Side-chain swaps in an antibody Fv against a Micromonosporaceae secreted protein

The target is a secreted protein from Micromonosporaceae, or possibly one domain of it: MSGMRRLAYAAATTLLALGGTAIATTPAQAAPPGCWYGDGHYQQAGGFITGYRYWFCEDGNDIPLSVSVQRYLSPGVYETVASGSGEATYYCGGTAYNVYRTTGTSDFAILCS

The starting Fv, numbered sequentially along each chain: VH: EVQLVESGPGLVQPSQSLSITCTVSGFSLENQKIHWVRQSPGKGLEWLGVIGPSGHAFYNAAFISRLSITKDNSKSQVFFKMNSLQPNDTAVYYCDRMGPPGHDQGYWGQGTLVTVSA VL: DVLMTQSPLSLPVSLGDQASISCRSSQTLLDSDGNNRLEWYLQKPGQSPKLLIYKGSNRDYGVPDRFSGSGSGTDFTLKISRVEAEDLGVYYCFQRYKPPFTFGGGTKLEIK

Co-folded model of the target and the binder:
Amino acid sequence: MSGMRRLAYAAATTLLALGGTAIATTPAQAAPPGCWYGDGHYQQAGGFITGYRYWFCEDGNDIPLSVSVQRYLSPGVYETVASGSGEATYYCGGTAYNVYRTTGTSDFAILCS
Amino acid sequence: EVQLVESGPGLVQPSQSLSITCTVSGFSLENQKIHWVRQSPGKGLEWLGVIGPSGHAFYNAAFISRLSITKDNSKSQVFFKMNSLQPNDTAVYYCDRMGPPGHDQGYWGQGTLVTVSA
Amino acid sequence: DVLMTQSPLSLPVSLGDQASISCRSSQTLLDSDGNNRLEWYLQKPGQSPKLLIYKGSNRDYGVPDRFSGSGSGTDFTLKISRVEAEDLGVYYCFQRYKPPFTFGGGTKLEIK
């Protein structure tokens, strides 16, 4: 399993950033003490896409945040294909090329339909 | 007693991947964070990332494109994988439980030297 | 990133001397709960780093009371009241306030 990544920017393997900029998803409230905001995604072509989003805390009591996996349809338009608290996983139905994002991250392309 | 032991390949060729296994004992990975740090003559100590009880990792941005940290709680093992190694990745790599403030001692593994041939 | 600057880089001492090591961060390490997210480590030759001080001033378990940490915000000091041979090595400050977590460049405590 490759692709575990920190806050955004695993897009180095993505051929194009479609649909413009990543959505701004850092929570508006200040971090709880001893905690910091984090999000990311990992995926397997033809298998799945997982997004995760938390306040990560030094004491180990991480606080889940809402997160979704979205499929790009057209500029500025996405459809949600999975959602959850702390993490969300979309299981691919096929291997057609599509562009996705997860809450807090930039668009990436993958063989996943 | 708390112990962390890194097991790595020693020598890696340029552009290859590095895999290190951290085996822990004396505590449960289910409720502890495990950090990864490396130490090199040129860059000193560098924090690379952390994996927490959720099983999700958080990485230093400088390494995000090529680093993966995962774990298996039932085996008491944490797995470190870094792609596209270059000679300046030569370092001693540590896994560590840095210790929560106020309750536990900090515990670091002994480290494993990884040399990337020039 | 939070830059951690230590001084001096090398600190030659005689046994029994007091030693003082400075660490400055490029931004405050004082968290909203009133705690400074600053640690001090000692790395003896051939060993991994060992935690001495956490939250700026609290000694870790088993650390002798001749070690004391002080300071707040951006300026921190580690003092050793009477240096013993077992104290020789490289001292690092480390911030746990904001990722990426970062170490200072180290201060080598060595015999004159």

Every structure here is computed, and every statement about binding rests on a prediction, not a measurement.

The first mutant has asparagine in place of light-chain Arg96 and isoleucine in place of light-chain Phe101, and it is expected to be a far weaker binder than the starting Fv. Phe101 originally rests against target Trp36, while Arg96 only grazes target Glu58. The mutant cannot be placed reliably on the target, so its contacts are unknown. Losing an aromatic partner for the tryptophan could explain the drop, as could losing a positive charge near the glutamate. The starting Fv remains the parent sequence, the best design so far and the base for further swaps.

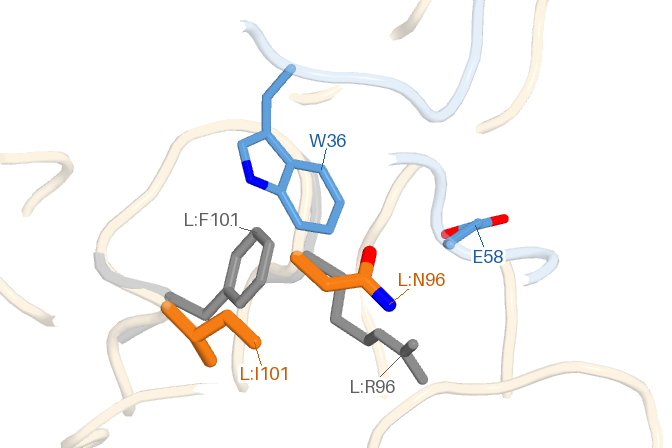
Light-chain Ile101 and Asn96 are laid onto the parent's pose near target Trp36 and Glu58, with old side chains gray, new ones orange and target residues blue. In every panel, a dashed line is a polar contact in that particular model; a bond that most other predictions lack is treated as absent in the text.

With isoleucine in place of heavy-chain Lys33 and tryptophan in place of light-chain Phe101, the predicted effect is strongly negative. In the parent sequence, Lys33 lies against target Glu58 and Gly60 and forms a salt bridge with target Asp62. No dependable pose emerges for the mutant. Isoleucine offers that acidic loop no polar partner, and tryptophan may be too bulky beside target Trp36, so either swap could be responsible.

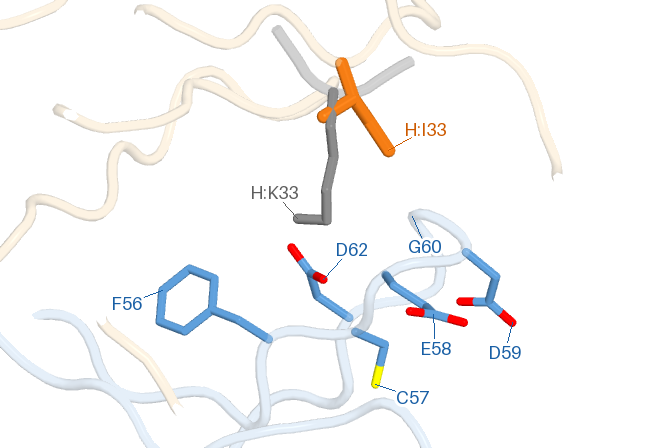
Isoleucine in place of heavy-chain Lys33 is overlaid on the parent's pose, with target Phe56, Cys57, Glu58, Asp59, Gly60 and Asp62.

Putting serine in place of both light-chain Asp33 and light-chain Phe101 is expected to reduce affinity sharply. The original residues touch target Pro33 and Trp36, respectively, and the mutant's position is too uncertain to read. Phe101 has now been replaced in three poorly performing mutants, which suggests that its ring matters, although it never changes alone.

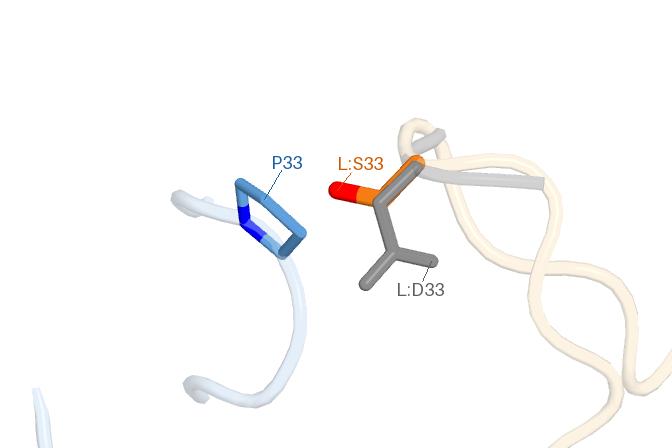
Serine in place of light-chain Asp33 is superimposed on the parent's pose beside target Pro33.

A mutant with lysine in place of heavy-chain Ser54 and threonine in place of heavy-chain Pro100 is expected to be a stronger binder. Pro100, in CDR-H3, has no consistent contact, whereas Thr100 hydrogen-bonds to the backbone of target Glu58 and leans on target Asp59. In the shifted pose, Lys54 touches target Tyr54 less than serine did, and heavy-chain Lys33 leaves target Gly60. Unlike proline, threonine can donate hydrogen bonds, which may suit this polar loop, but the two contributions cannot be separated. Both swaps enter the parent sequence.

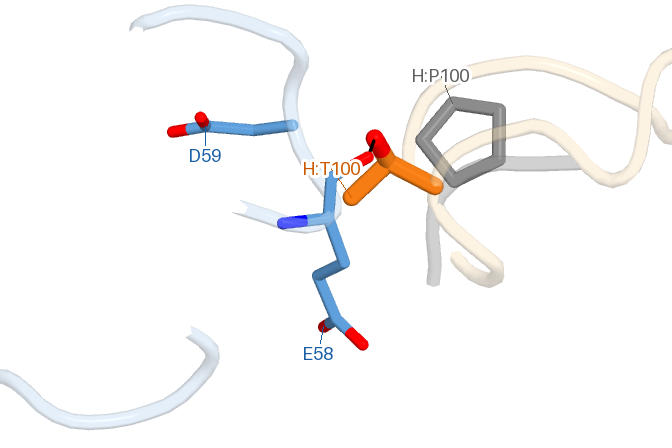
Threonine in place of heavy-chain Pro100 appears with target Glu58 and Asp59, the old binder laid onto the new pose.

For lysine in place of heavy-chain Gly102 plus leucine in place of light-chain Tyr97, the predicted effect is roughly neutral. Neither position holds a steady contact before or after. A shift brings heavy-chain Lys33 against target Trp36 and breaks the bond from heavy-chain Thr100 to the target backbone, so that bond seems replaceable. The swaps are not kept.

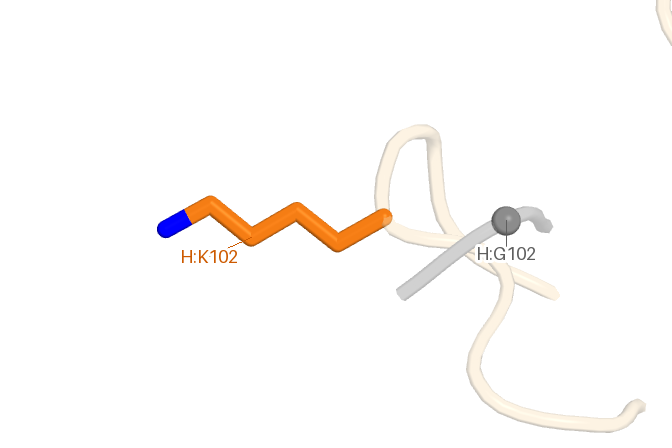
Lysine in place of heavy-chain Gly102 has no target residue near enough to be drawn.

Glycine in place of heavy-chain Pro53, together with serine in place of heavy-chain Ala57, is expected to leave affinity about the same. Glycine gives up only glancing contacts with target Gly60 and Asp62, while heavy-chain Lys33 gains contact with target Trp36 as the pose moves. Ser57 preserves the hydrogen bond to target Tyr52, presumably because that bond uses the backbone. The parent sequence stands.

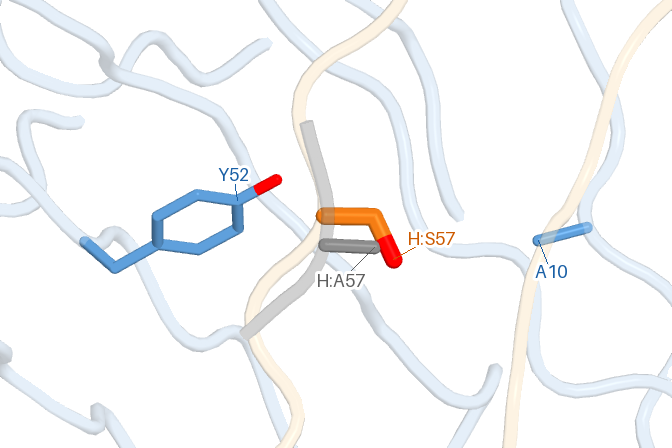
Serine in place of heavy-chain Ala57 is shown with target Ala10 and Tyr52.

The next mutant carries glutamate in place of light-chain Asp33 and glutamine in place of light-chain Arg37, and is expected to be a much weaker binder. In the parent's CDR-L1, Asp33 sits against target Pro33 and Arg37 forms a salt bridge with target Glu58. The mutant has no trustworthy placement. Since glutamate preserves a charge while glutamine removes one, the missing salt bridge is the likelier cause.

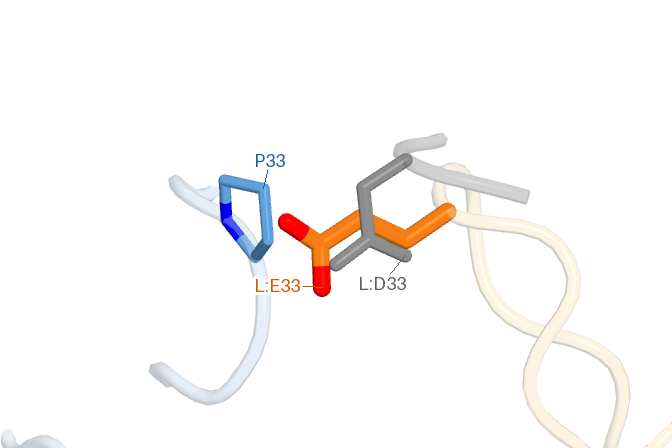
Glutamate in place of light-chain Asp33 is drawn beside target Pro33.

With tyrosine in place of heavy-chain His56 and asparagine in place of heavy-chain Thr100, the predicted effect is close to neutral. His56 already lies against target Tyr52, Tyr54 and Phe56 and hydrogen-bonds to target Glu87. Tyrosine keeps all of this and extends the packing to target Tyr42 and Glu87. Asn100 touches target Glu58 and Asp59 without threonine's backbone bond, while a shift lets heavy-chain Lys33 bond to the backbone of target Cys57. Gains and losses may cancel, and the parent sequence is unchanged.

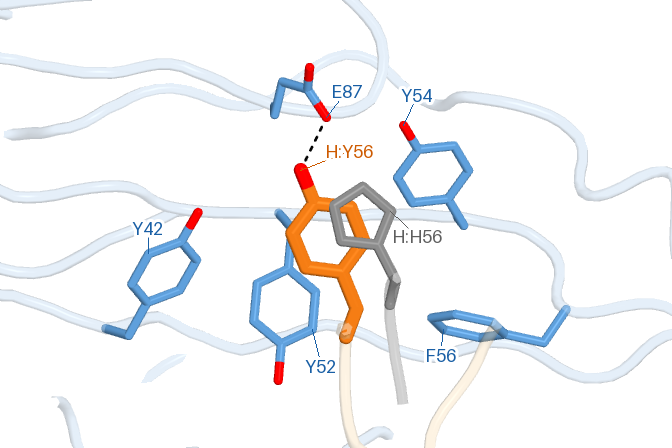
Tyrosine in place of heavy-chain His56 is shown among target Tyr42, Tyr52, Tyr54, Phe56 and Glu87.

Tyrosine in place of both heavy-chain Lys33 and heavy-chain His56 is expected to enhance affinity. Tyr33 trades the salt bridge with target Asp62 for a hydrogen bond and spreads across target Trp36, Cys57, Glu58 and Gly60. Tyr56 again covers the target's aromatic cluster and bonds to its Glu87. A ring tipped with a hydroxyl plausibly suits both sites, since each pairs a packing surface with a carboxylate.

The pose also adjusts. Light-chain Arg96 gains a salt bridge with target Glu58, light-chain Ser32 bonds to the backbone of target Ala31, and heavy-chain Phe58 exchanges target Gly38 for target Phe56. Heavy-chain Ala57 and Thr100 lose their hydrogen bonds. Neither tyrosine is tested alone, and both join the parent sequence.

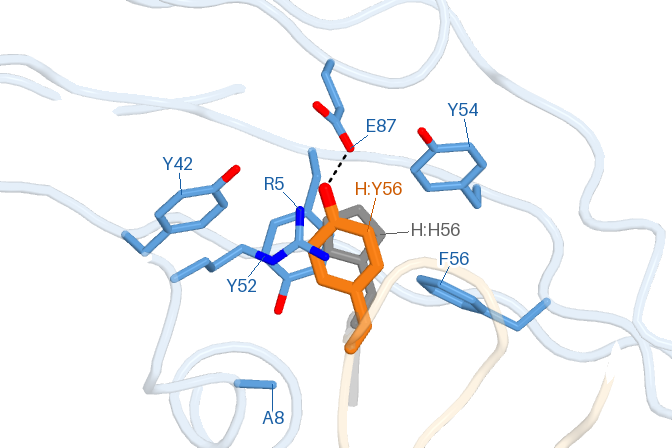
Tyrosine in place of heavy-chain His56 appears with target Arg5, Ala8, Tyr42, Tyr52, Tyr54, Phe56 and Glu87.

Asparagine in place of heavy-chain Tyr33 and valine in place of light-chain Ser32 give a mutant expected to bind about as well as this new parent. Asn33 replaces the ring's contacts with hydrogen bonds to the backbone of target Cys57 and Glu58. Val32 drops the bond to target Ala31 but settles against target Pro33, and light-chain Asp31 loses its bond to target Gly34. A smaller polar residue can apparently engage the acidic loop in another way. Neither swap is carried forward.

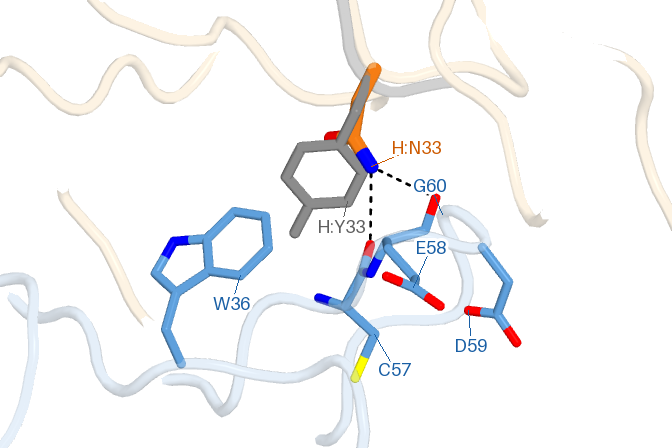
Asparagine in place of heavy-chain Tyr33 is shown with target Trp36, Cys57, Glu58, Asp59 and Gly60, the old binder overlaid on the new pose.

For glycine in place of heavy-chain Lys54 with tyrosine in place of light-chain Arg37, the predicted effect is large and negative. In the parent sequence, Lys54 rests on target Tyr54 and Arg37 pairs with target Glu58. The prediction settles on no convincing complex for the mutant. Both swaps remove positive charge, and tyrosine cannot form arginine's salt bridge, which may account for the loss.

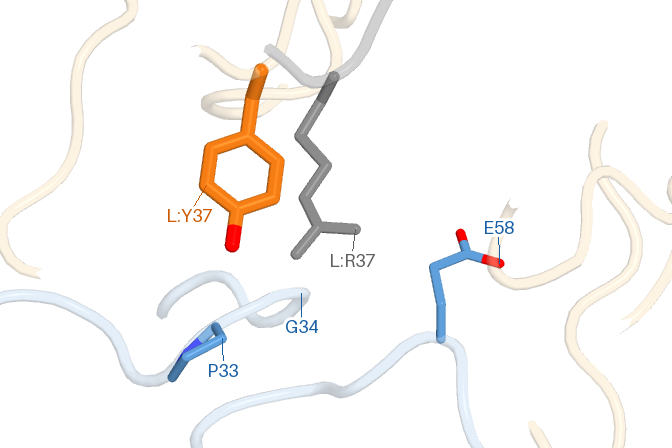
Tyrosine in place of light-chain Arg37 is drawn with target Pro33, Gly34 and Glu58.

Phenylalanine in place of both heavy-chain Tyr33 and light-chain Pro99 is expected to reduce affinity greatly. Phe33 has no hydroxyl for target Asp62 and abandons tyrosine's contacts for target Phe56. Phe99 touches target Trp36 as proline did, but heavy-chain Phe58 comes off that tryptophan, and heavy-chain Pro53 and Lys54 lose their packing. Hydrogen bonds return at heavy-chain Ala57 and Thr100 without making up the difference. The missing hydroxyl, the added bulk in CDR-L3, or both may displace the Fv.

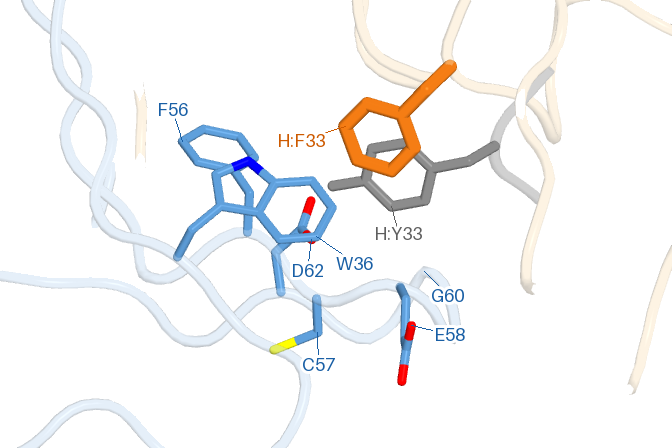
Phenylalanine in place of heavy-chain Tyr33 appears with target Trp36, Phe56, Cys57, Glu58, Gly60 and Asp62.

With phenylalanine in place of heavy-chain Tyr56 and serine in place of heavy-chain Thr100, the Fv is expected to be a weaker binder. The new ring still meets target Tyr52, Tyr54 and Phe56 but loses target Tyr42 and Glu87, hydrogen bond included. Ser100 sits closer to target Glu58 and Asp59 than threonine does and bonds to the glutamate. Because serine gains contacts, the lost tyrosine hydroxyl is the more natural suspect.

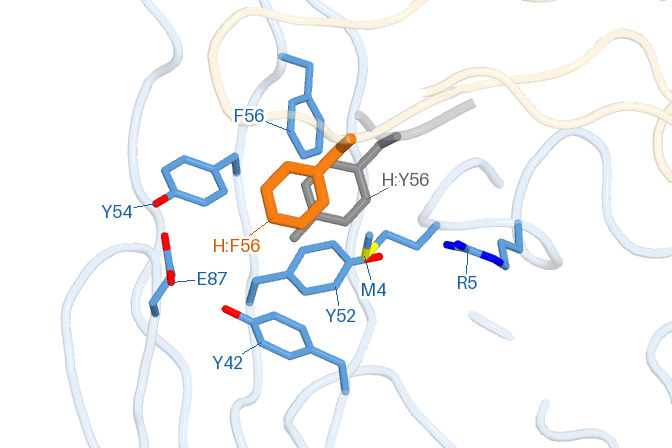
Phenylalanine in place of heavy-chain Tyr56 is shown with target Met4, Arg5, Tyr42, Tyr52, Tyr54, Phe56 and Glu87.

Threonine in place of heavy-chain Pro53 and serine in place of light-chain Pro99 have a negative predicted effect. Thr53 loses proline's contact with target Gly60, while Ser99 stays against target Trp36 and adds a hydrogen bond to it. The Fv adopts a different pose, so local contacts explain little. One or both prolines may help hold the loops in shape, although glycine at heavy-chain position 53 was tolerated earlier.

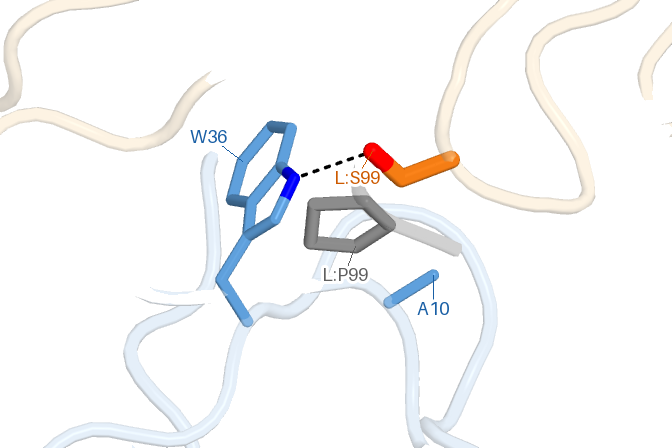
Serine in place of light-chain Pro99 is drawn near target Ala10 and Trp36.

A mutant with glycine in place of light-chain Asp33 and leucine in place of light-chain Arg37 is expected to be a far weaker binder. Gly33 only brushes target Pro33, and Leu37 offers no lasting contact to replace the salt bridge with target Glu58. Heavy-chain His35 and light-chain Arg96 make new contacts with that glutamate, but heavy-chain Tyr33 and Pro53 leave target Gly60, and light-chain Asp31 releases target Gly34. Every replacement of Arg37 has accompanied a large drop, which points to its charge, though a second swap is always present.

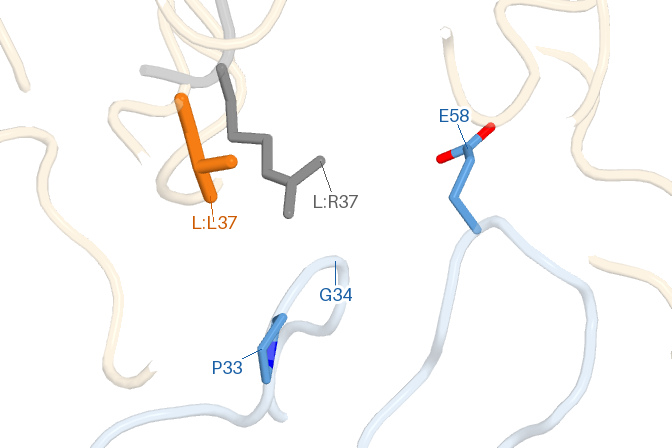
Leucine in place of light-chain Arg37 appears with target Pro33, Gly34 and Glu58.

Phenylalanine in place of heavy-chain Gly55, combined with tryptophan in place of heavy-chain Tyr59, is expected to reduce affinity steeply. Gly55 has no regular target contact, Tyr59 only skims target Ala12, and neither new ring engages the target steadily. The contacts do not explain this result, though the pose shifts and the larger residues might distort CDR-H2.

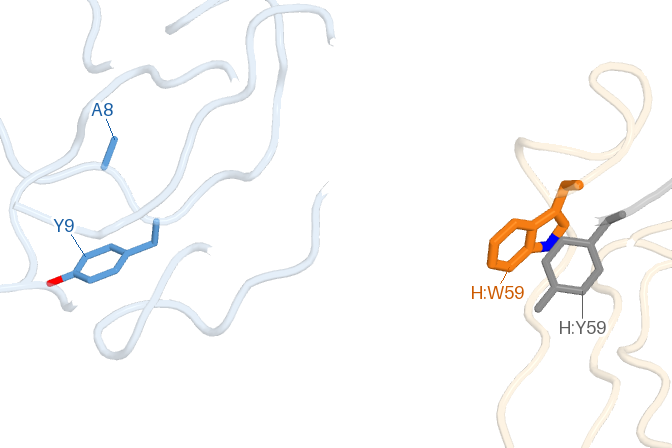
Tryptophan in place of heavy-chain Tyr59 is shown with target Ala8 and Tyr9.

With lysine back in place of heavy-chain Tyr33 and phenylalanine in place of heavy-chain Tyr56, the predicted effect is negative. Lysine restores the salt bridge with target Asp62 but lacks the ring's broad packing. Phenylalanine keeps tyrosine's neighbors but cannot hydrogen-bond to target Glu87. Heavy-chain Ala57 and Thr100 regain their bonds, while heavy-chain Pro53 and Lys54 and light-chain Ser32 lose contacts. The result fits a preference for residues that both pack and hydrogen-bond, and the parent sequence stays.

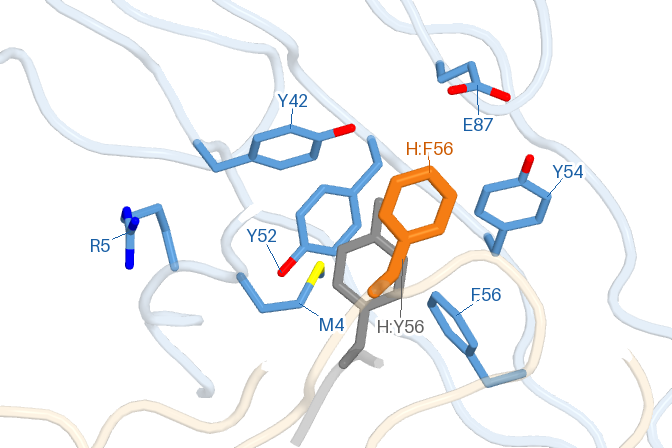
Phenylalanine in place of heavy-chain Tyr56 is drawn among target Met4, Arg5, Tyr42, Tyr52, Tyr54, Phe56 and Glu87.

The best design overall carries heavy-chain Tyr33, Lys54, Tyr56 and Thr100 with the original light chain. It is expected to be a stronger binder than the starting Fv, and its interface is predicted with moderate confidence.

Its sequence: VH: EVQLVESGPGLVQPSQSLSITCTVSGFSLENQYIHWVRQSPGKGLEWLGVIGPKGYAFYNAAFISRLSITKDNSKSQVFFKMNSLQPNDTAVYYCDRMGTPGHDQGYWGQGTLVTVSA VL: DVLMTQSPLSLPVSLGDQASISCRSSQTLLDSDGNNRLEWYLQKPGQSPKLLIYKGSNRDYGVPDRFSGSGSGTDFTLKISRVEAEDLGVYYCFQRYKPPFTFGGGTKLEIK

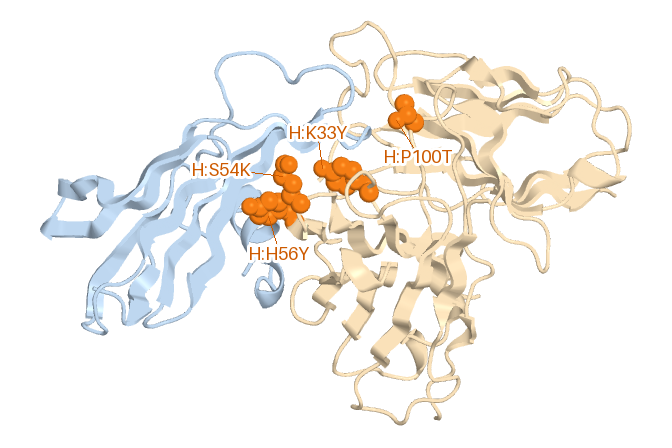
The whole final complex is shown with the target pale blue, the binder pale orange and side chains that differ from the start as orange spheres.

Against this target, the predictions favor side chains that pack while also satisfying a nearby acid. Heavy-chain position 56 suits a ring with a hydrogen-bond donor, covering target Tyr42, Tyr52, Tyr54 and Phe56 and reaching target Glu87. Heavy-chain position 33 suits a neutral polar residue facing the target's Cys57 to Asp62 stretch, with tyrosine retained and asparagine a plausible alternative. Heavy-chain Lys54 and Thr100 are favored as a pair, though their separate roles are unresolved.

The predictions also favor keeping light-chain Arg37 and Arg96 as positive partners for target Glu58, and light-chain Pro99 and Phe101, with heavy-chain Phe58, as nonpolar packing around target Trp36. Light-chain Asp31, Ser32 and Asp33 add backbone hydrogen bonds and packing along the target's Ala31 to Gly34 loop. Since all swaps come in pairs, advice on single positions is an inference, but the changes to avoid appear to be neutralizing light-chain Arg37, resizing the light-chain residues around target Trp36, putting purely nonpolar side chains at heavy-chain positions 33 and 56, and adding bulk at heavy-chain positions 55 and 59 together.